# Substitutions in a nanobody designed against acylphosphatase

The target is an acylphosphatase from Planctomycetota.

Target sequence, possibly a single domain: MTPTNAELIFHGRVQGVGFRATARDHARGVGLRGWVRNEADGTVRLVAQGPSEAVDCLRGLLESSFGAKITLVEQQTAFPVEEFSGFRILRG

Starting nanobody, numbered sequentially along the chain: EVQLVESGGGVVQPGGSLRLSCVASRISVRLIATAWYRQTPGNQRDWLATILPSGSTAYADSVKGRFTVSRDNAKNTVYLQMNSLRPEDTALYYCRDFINEYWGQGTLVTVSS

All structures and binding effects here are computed predictions, not experimental measurements.

## 1. E101D

Q: What does E101D, in CDR3, do to the starting design, our initial baseline?

A: It gives a predicted loss, so the baseline stays. Binder E101 has no steady target contact, yet shortening it by one methylene leaves the mutant without a reliable pose. The contacts do not explain this.

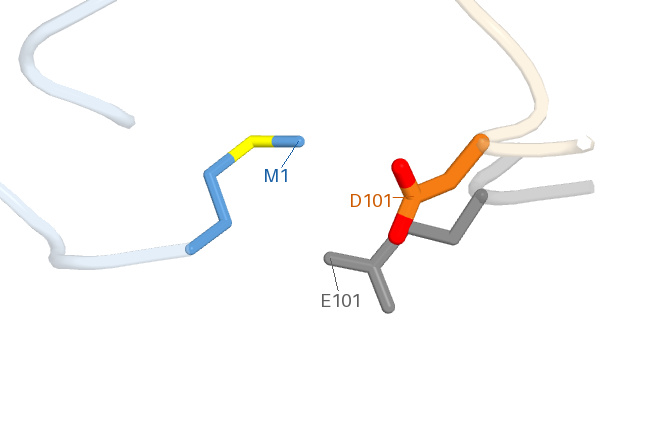
E101D with target M1, showing the old side chain in gray, the new one in orange and the target in blue. In every panel, a dashed line is a polar contact in that particular model; the text counts only contacts that most of the models share.

## 2. S56V

Q: How does the CDR2 substitution S56V fare?

A: The predicted loss is large, and serine stays. Binder S56 only grazes target H26 and L61; with valine, the nanobody cannot be placed confidently. This edge of the interface may suit a small polar residue better than a branched one.

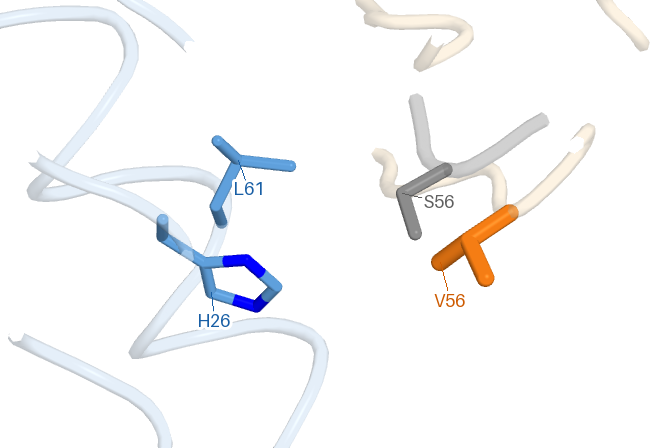
S56V beside target H26 and L61.

## 3. T50V, L52H, T57I

Q: What follows from combining T50V, L52H and T57I in CDR2?

A: A large predicted loss follows, and the mutant is dropped. In the baseline, T50 rests on target C57, L52 meets target G29 and L61, and T57 brushes target L61 and S64. The mutant's pose is uncertain. A polar histidine may suit leucine's nonpolar neighbors poorly, but no substitution is isolated here.

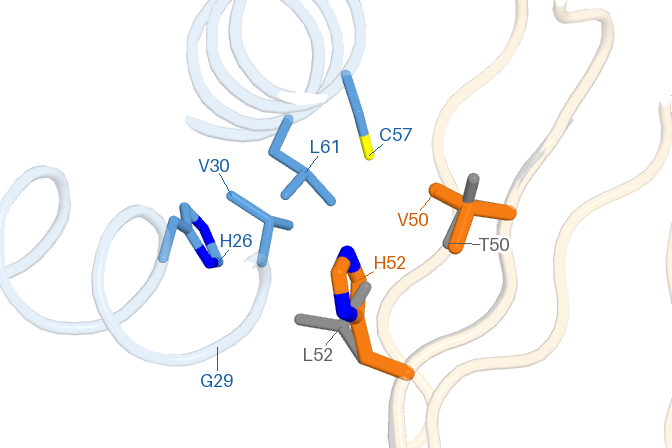
L52H and T50V laid onto the baseline pose, with target G29, C57 and L61.

## 4. T50Y, S56V, F98M

Q: What happens when T50Y and S56V in CDR2 join F98M in CDR3?

A: The mutant is discarded with a large predicted loss. Binder F98 ordinarily lies against target V30, E53, A54 and C57, sharing C57 with binder T50, but no dependable pose remains. Tyrosine may crowd this spot, and methionine removes a flat aromatic face. However, S56V was very costly alone, so neither can be blamed with certainty.

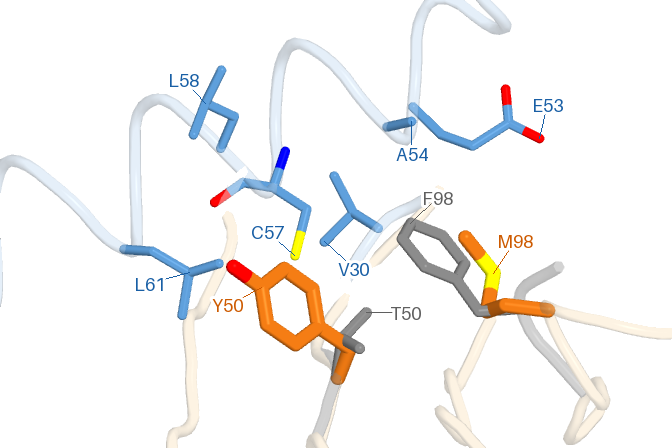
F98M and T50Y laid onto the baseline pose, with target V30, E53, A54 and C57.

## 5. R30S, S54T, T57I

Q: How does R30S in CDR1 fare together with S54T and T57I in CDR2?

A: They bring a predicted gain and become the baseline. Binder positions 30 and 54 make no lasting contact before or after. Binder I57 keeps a light touch on target L61 but no longer reaches S64. The mutant sheds a positive charge and adds nonpolar surface, though the contacts neither explain the gain nor single out a substitution.

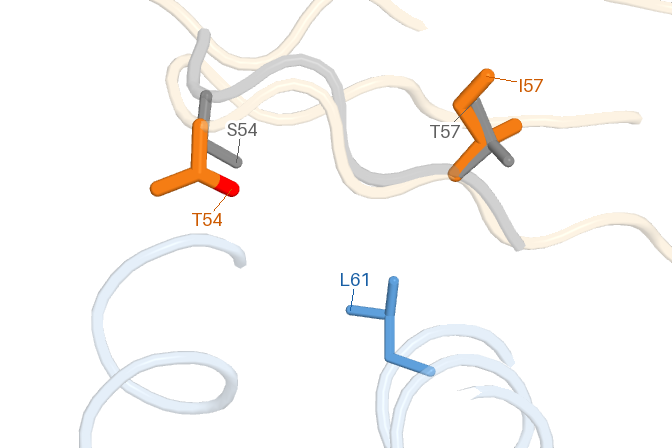
T57I and S54T with target L61.

## 6. T54D

Q: What does placing an acid in CDR2 with T54D do?

A: It yields a predicted gain and is carried forward. Binder T54 had no steady contact, whereas D54 just reaches target H26, and binder L52 now also leans on target V30. A carboxylate can pair favorably with histidine, especially a protonated one, but so faint a contact makes that explanation tentative.

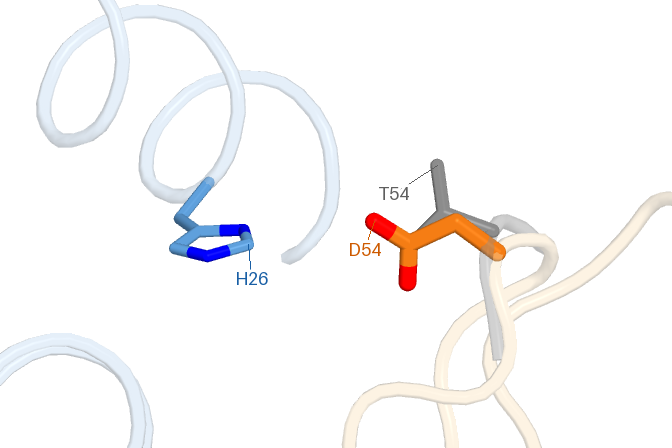
T54D beside target H26.

## 7. N100K

Q: How does the design respond to N100K in CDR3?

A: A predicted gain puts K100 into the baseline. Neither asparagine nor lysine contacts the target consistently. The added positive charge might act at a distance or alter the loop, but the contacts offer no explanation.

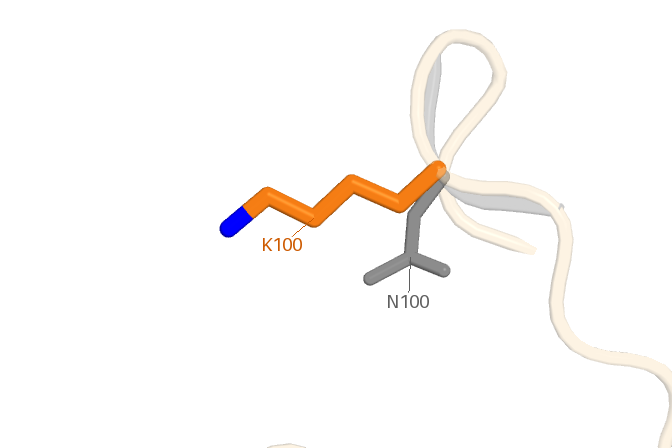
N100K, with no target residue close enough to draw.

## 8. L52V

Q: What comes of shortening a CDR2 side chain with L52V?

A: The prediction is essentially unchanged, and the baseline keeps leucine. Binder L52 touches target V30 and L61, while valine, one carbon smaller, reaches only L61. This position's contact with target V30 therefore seems dispensable.

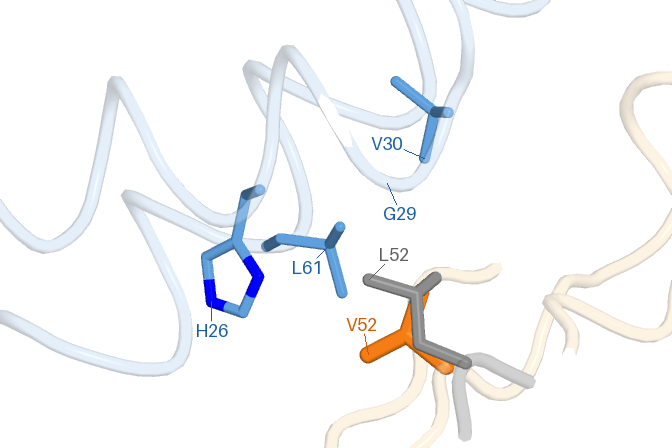
L52V with target H26, G29, V30 and L61.

## 9. F98W

Q: What does the larger ring of F98W do in CDR3?

A: It causes a large predicted loss, so phenylalanine stays. Tryptophan retains the contacts with target V30, E53, A54 and C57 and adds a hydrogen bond to the V30 backbone. Meanwhile, binder I99 loses its hold on target V30 and G31. The bulkier ring probably displaces its neighbor, at a cost the hydrogen bond does not repay.

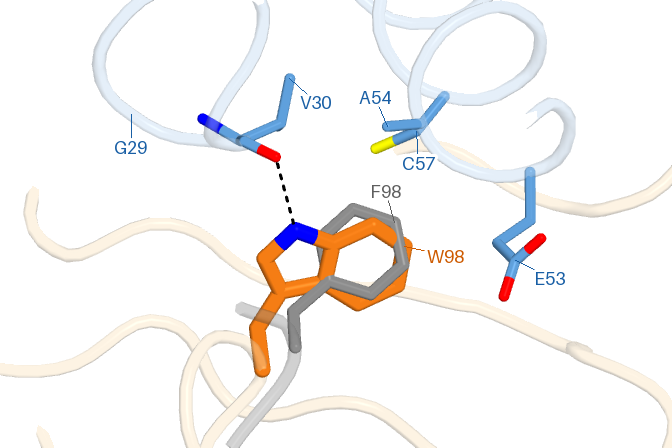
F98W with target V30, E53, A54 and C57.

## 10. I57L, F98Y, I99Y

Q: How does I57L in CDR2 fare with F98Y and I99Y in CDR3?

A: The result is a large predicted loss, and none is kept. Baseline I57 skims target L61, while binder F98 and I99 both cover target V30. The mutant has no trustworthy pose. Two hydroxyl-bearing rings may be too bulky or polar for that patch, although their effects cannot be separated here.

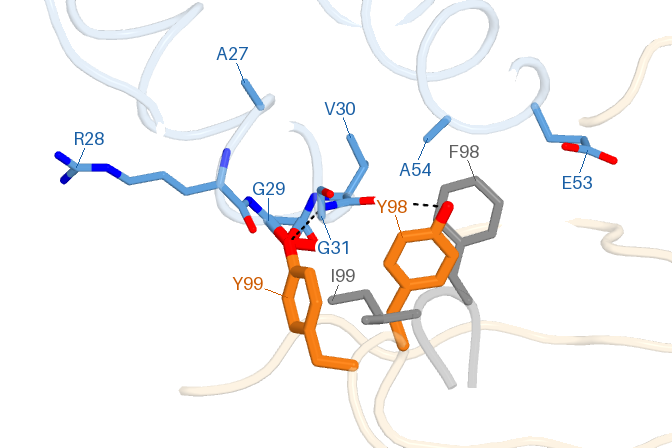
F98Y and I99Y with target V30, G31, E53 and A54.

## 11. I57V, A58I, F98W, I99N

Q: What is the effect of I57V and A58I in CDR2 plus F98W and I99N in CDR3?

A: A large predicted loss leaves the baseline in place. No pose emerges with confidence. Binder A58 had fitted against target C57, G60 and L61, where isoleucine may lack room, and asparagine replaces the nonpolar side chain covering target V30 and G31. F98W, already costly alone, could also account for the loss.

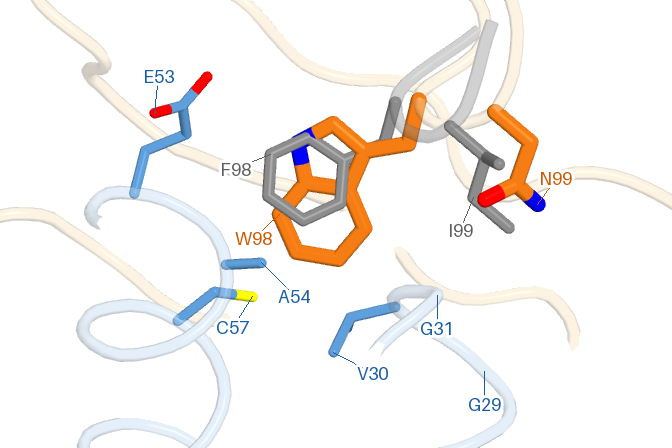
F98W and I99N laid onto the baseline pose, with target V30, G31, E53 and C57.

## 12. A33Y

Q: What does A33Y do in CDR1?

A: It is rejected with a large predicted loss. Alanine scarcely meets target G29, whereas tyrosine presses on G29 and V30. As with F98W, binder I99 loses contact with target G31, suggesting that added bulk disturbs the neighboring CDR3 fit.

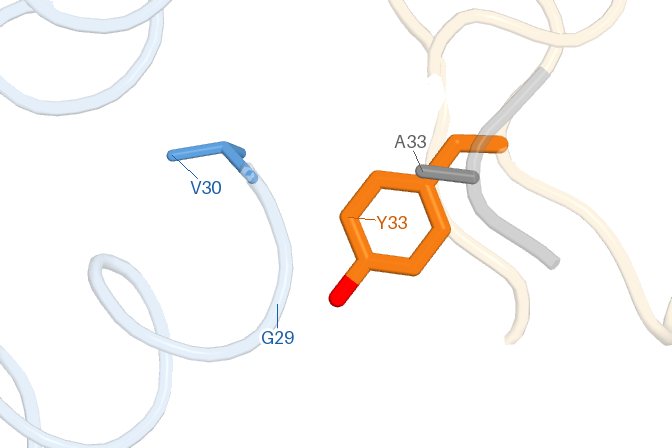
A33Y beside target G29 and V30.

## 13. A33P

Q: What about A33P at the same position?

A: There is no appreciable predicted change, so alanine remains. Proline makes the same glancing contact with target G29. Its compact ring and restricted backbone appear to be tolerated here.

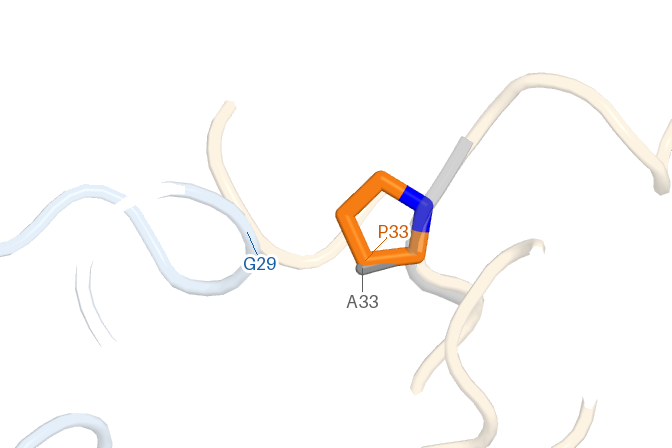
A33P beside target G29.

## 14. F98Y

Q: How does F98Y in CDR3 behave on its own?

A: It produces a large predicted loss and is dropped. Phenylalanine's fit against target V30, E53, A54 and C57 gives way to an uncertain pose. Only a hydroxyl has been added, so the site probably lacks room or a suitable hydrogen-bond partner at the ring's tip. Limited room would also fit the tryptophan result.

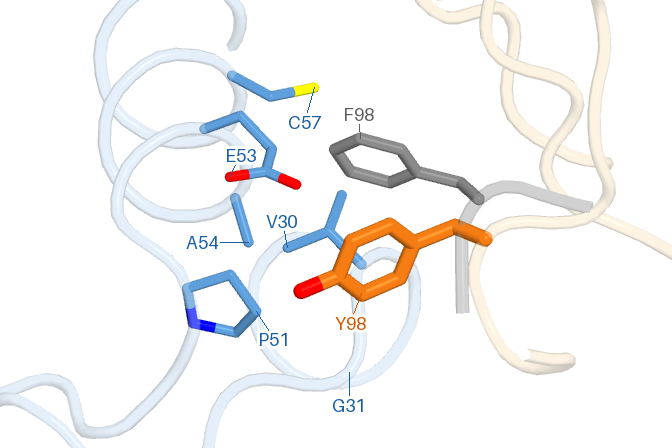
F98Y laid onto the baseline pose, with target V30, P51, E53, A54 and C57.

## 15. T50M, L52I, D54H, I99H

Q: What results from T50M, L52I and D54H in CDR2 with I99H in CDR3?

A: The predicted loss is large, and the baseline holds. Binder T50, L52 and I99 had together covered target C57, L61, V30 and G31, with binder D54 near target H26. The mutant cannot be positioned reliably. Methionine's length, the missing acid or a polar ring beside target V30 could each contribute.

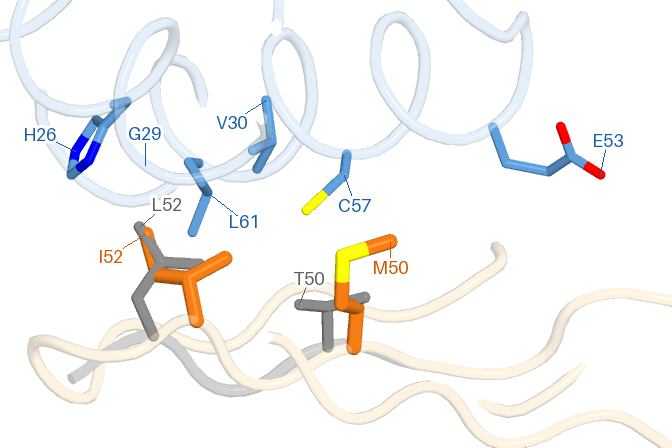
L52I and T50M with target V30, C57 and L61.

## 16. S56T, I57T, A58G

Q: What do the consecutive CDR2 substitutions S56T, I57T and A58G do?

A: They incur a large predicted loss and are not retained. Binder T56 grazes only target H26, and binder T57 has no steady contact. Binder G58 merely skims target L61 and S64, where alanine sat against C57, G60 and L61.

The pose also shifts. Framework Y37 now hydrogen-bonds to the backbone of target E53 instead of its side chain, framework W47 trades target E53 and D56 for G60, and binder A33 settles on target V30. Removing nonpolar surface may let the nanobody slide, though no single substitution is shown to be responsible.

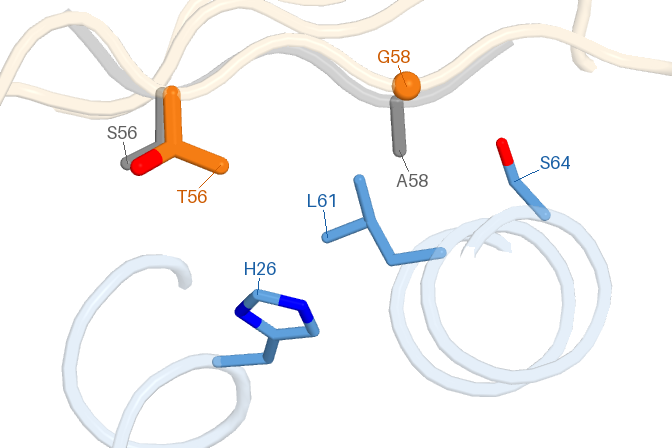
A58G and S56T with target H26, L61 and S64, the old binder laid onto the new pose.

## 17. A33P, L52V, I99L, E101D

Q: How do A33P in CDR1, L52V in CDR2, and I99L and E101D in CDR3 fare together?

A: They deliver a predicted gain and form the new baseline. Binder P33 still brushes target G29, and binder D101, like the glutamate, has no steady contact. Binder V52 keeps target L61 but gives up V30, while binder L99 keeps target V30 but gives up G31.

These contacts do not explain the gain. A33P and L52V were neutral alone, and E101D gave a predicted loss in the starting design. I99L is never tested alone, so the benefit could belong to it or to the combination.

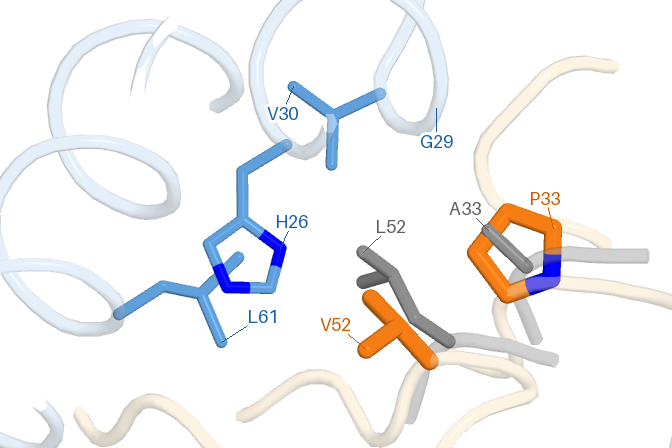
L52V and A33P with target H26, G29, V30 and L61.

## What the predictions favor

Mutant 17 is the best design overall, with a confidently modelled interface and a large predicted gain over the start. It carries R30S, A33P, L52V, S54D, T57I, I99L, N100K and E101D.

Final sequence: EVQLVESGGGVVQPGGSLRLSCVASRISVSLIPTAWYRQTPGNQRDWLATIVPDGSIAYADSVKGRFTVSRDNAKNTVYLQMNSLRPEDTALYYCRDFLKDYWGQGTLVTVSS

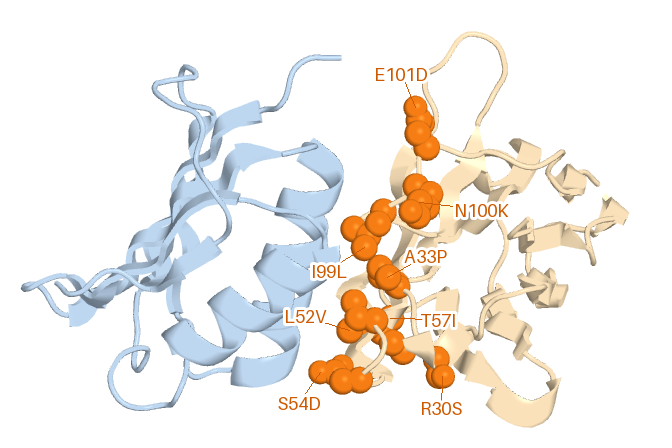
The final complex, with the target pale blue, the binder pale orange and side chains that differ from the start as orange spheres.

The predictions favor preserving a close fit to the target's helices. Binder F98 covers target V30, E53, A54 and C57. Framework Y37 hydrogen-bonds to target E53, and framework W47 lies on target E53, D56 and C57. The small binder residues T50 and A58 both meet target C57, with A58 also reaching target G60 and L61.

Around this core, the favored binder has aliphatic side chains at 52, facing target L61, and at 99, facing target V30, with a compact residue at 33 and serine at 56. The two individually isolated predicted gains, aspartate at 54 and lysine at 100, lie outside the core.

The predictions argue against tyrosine or tryptophan at binder position 98, tyrosine at 33, valine at 56, and the combined remodelling of 56 to 58. On this surface, extra contacts from a larger ring appear to be worth less than the fit they disturb.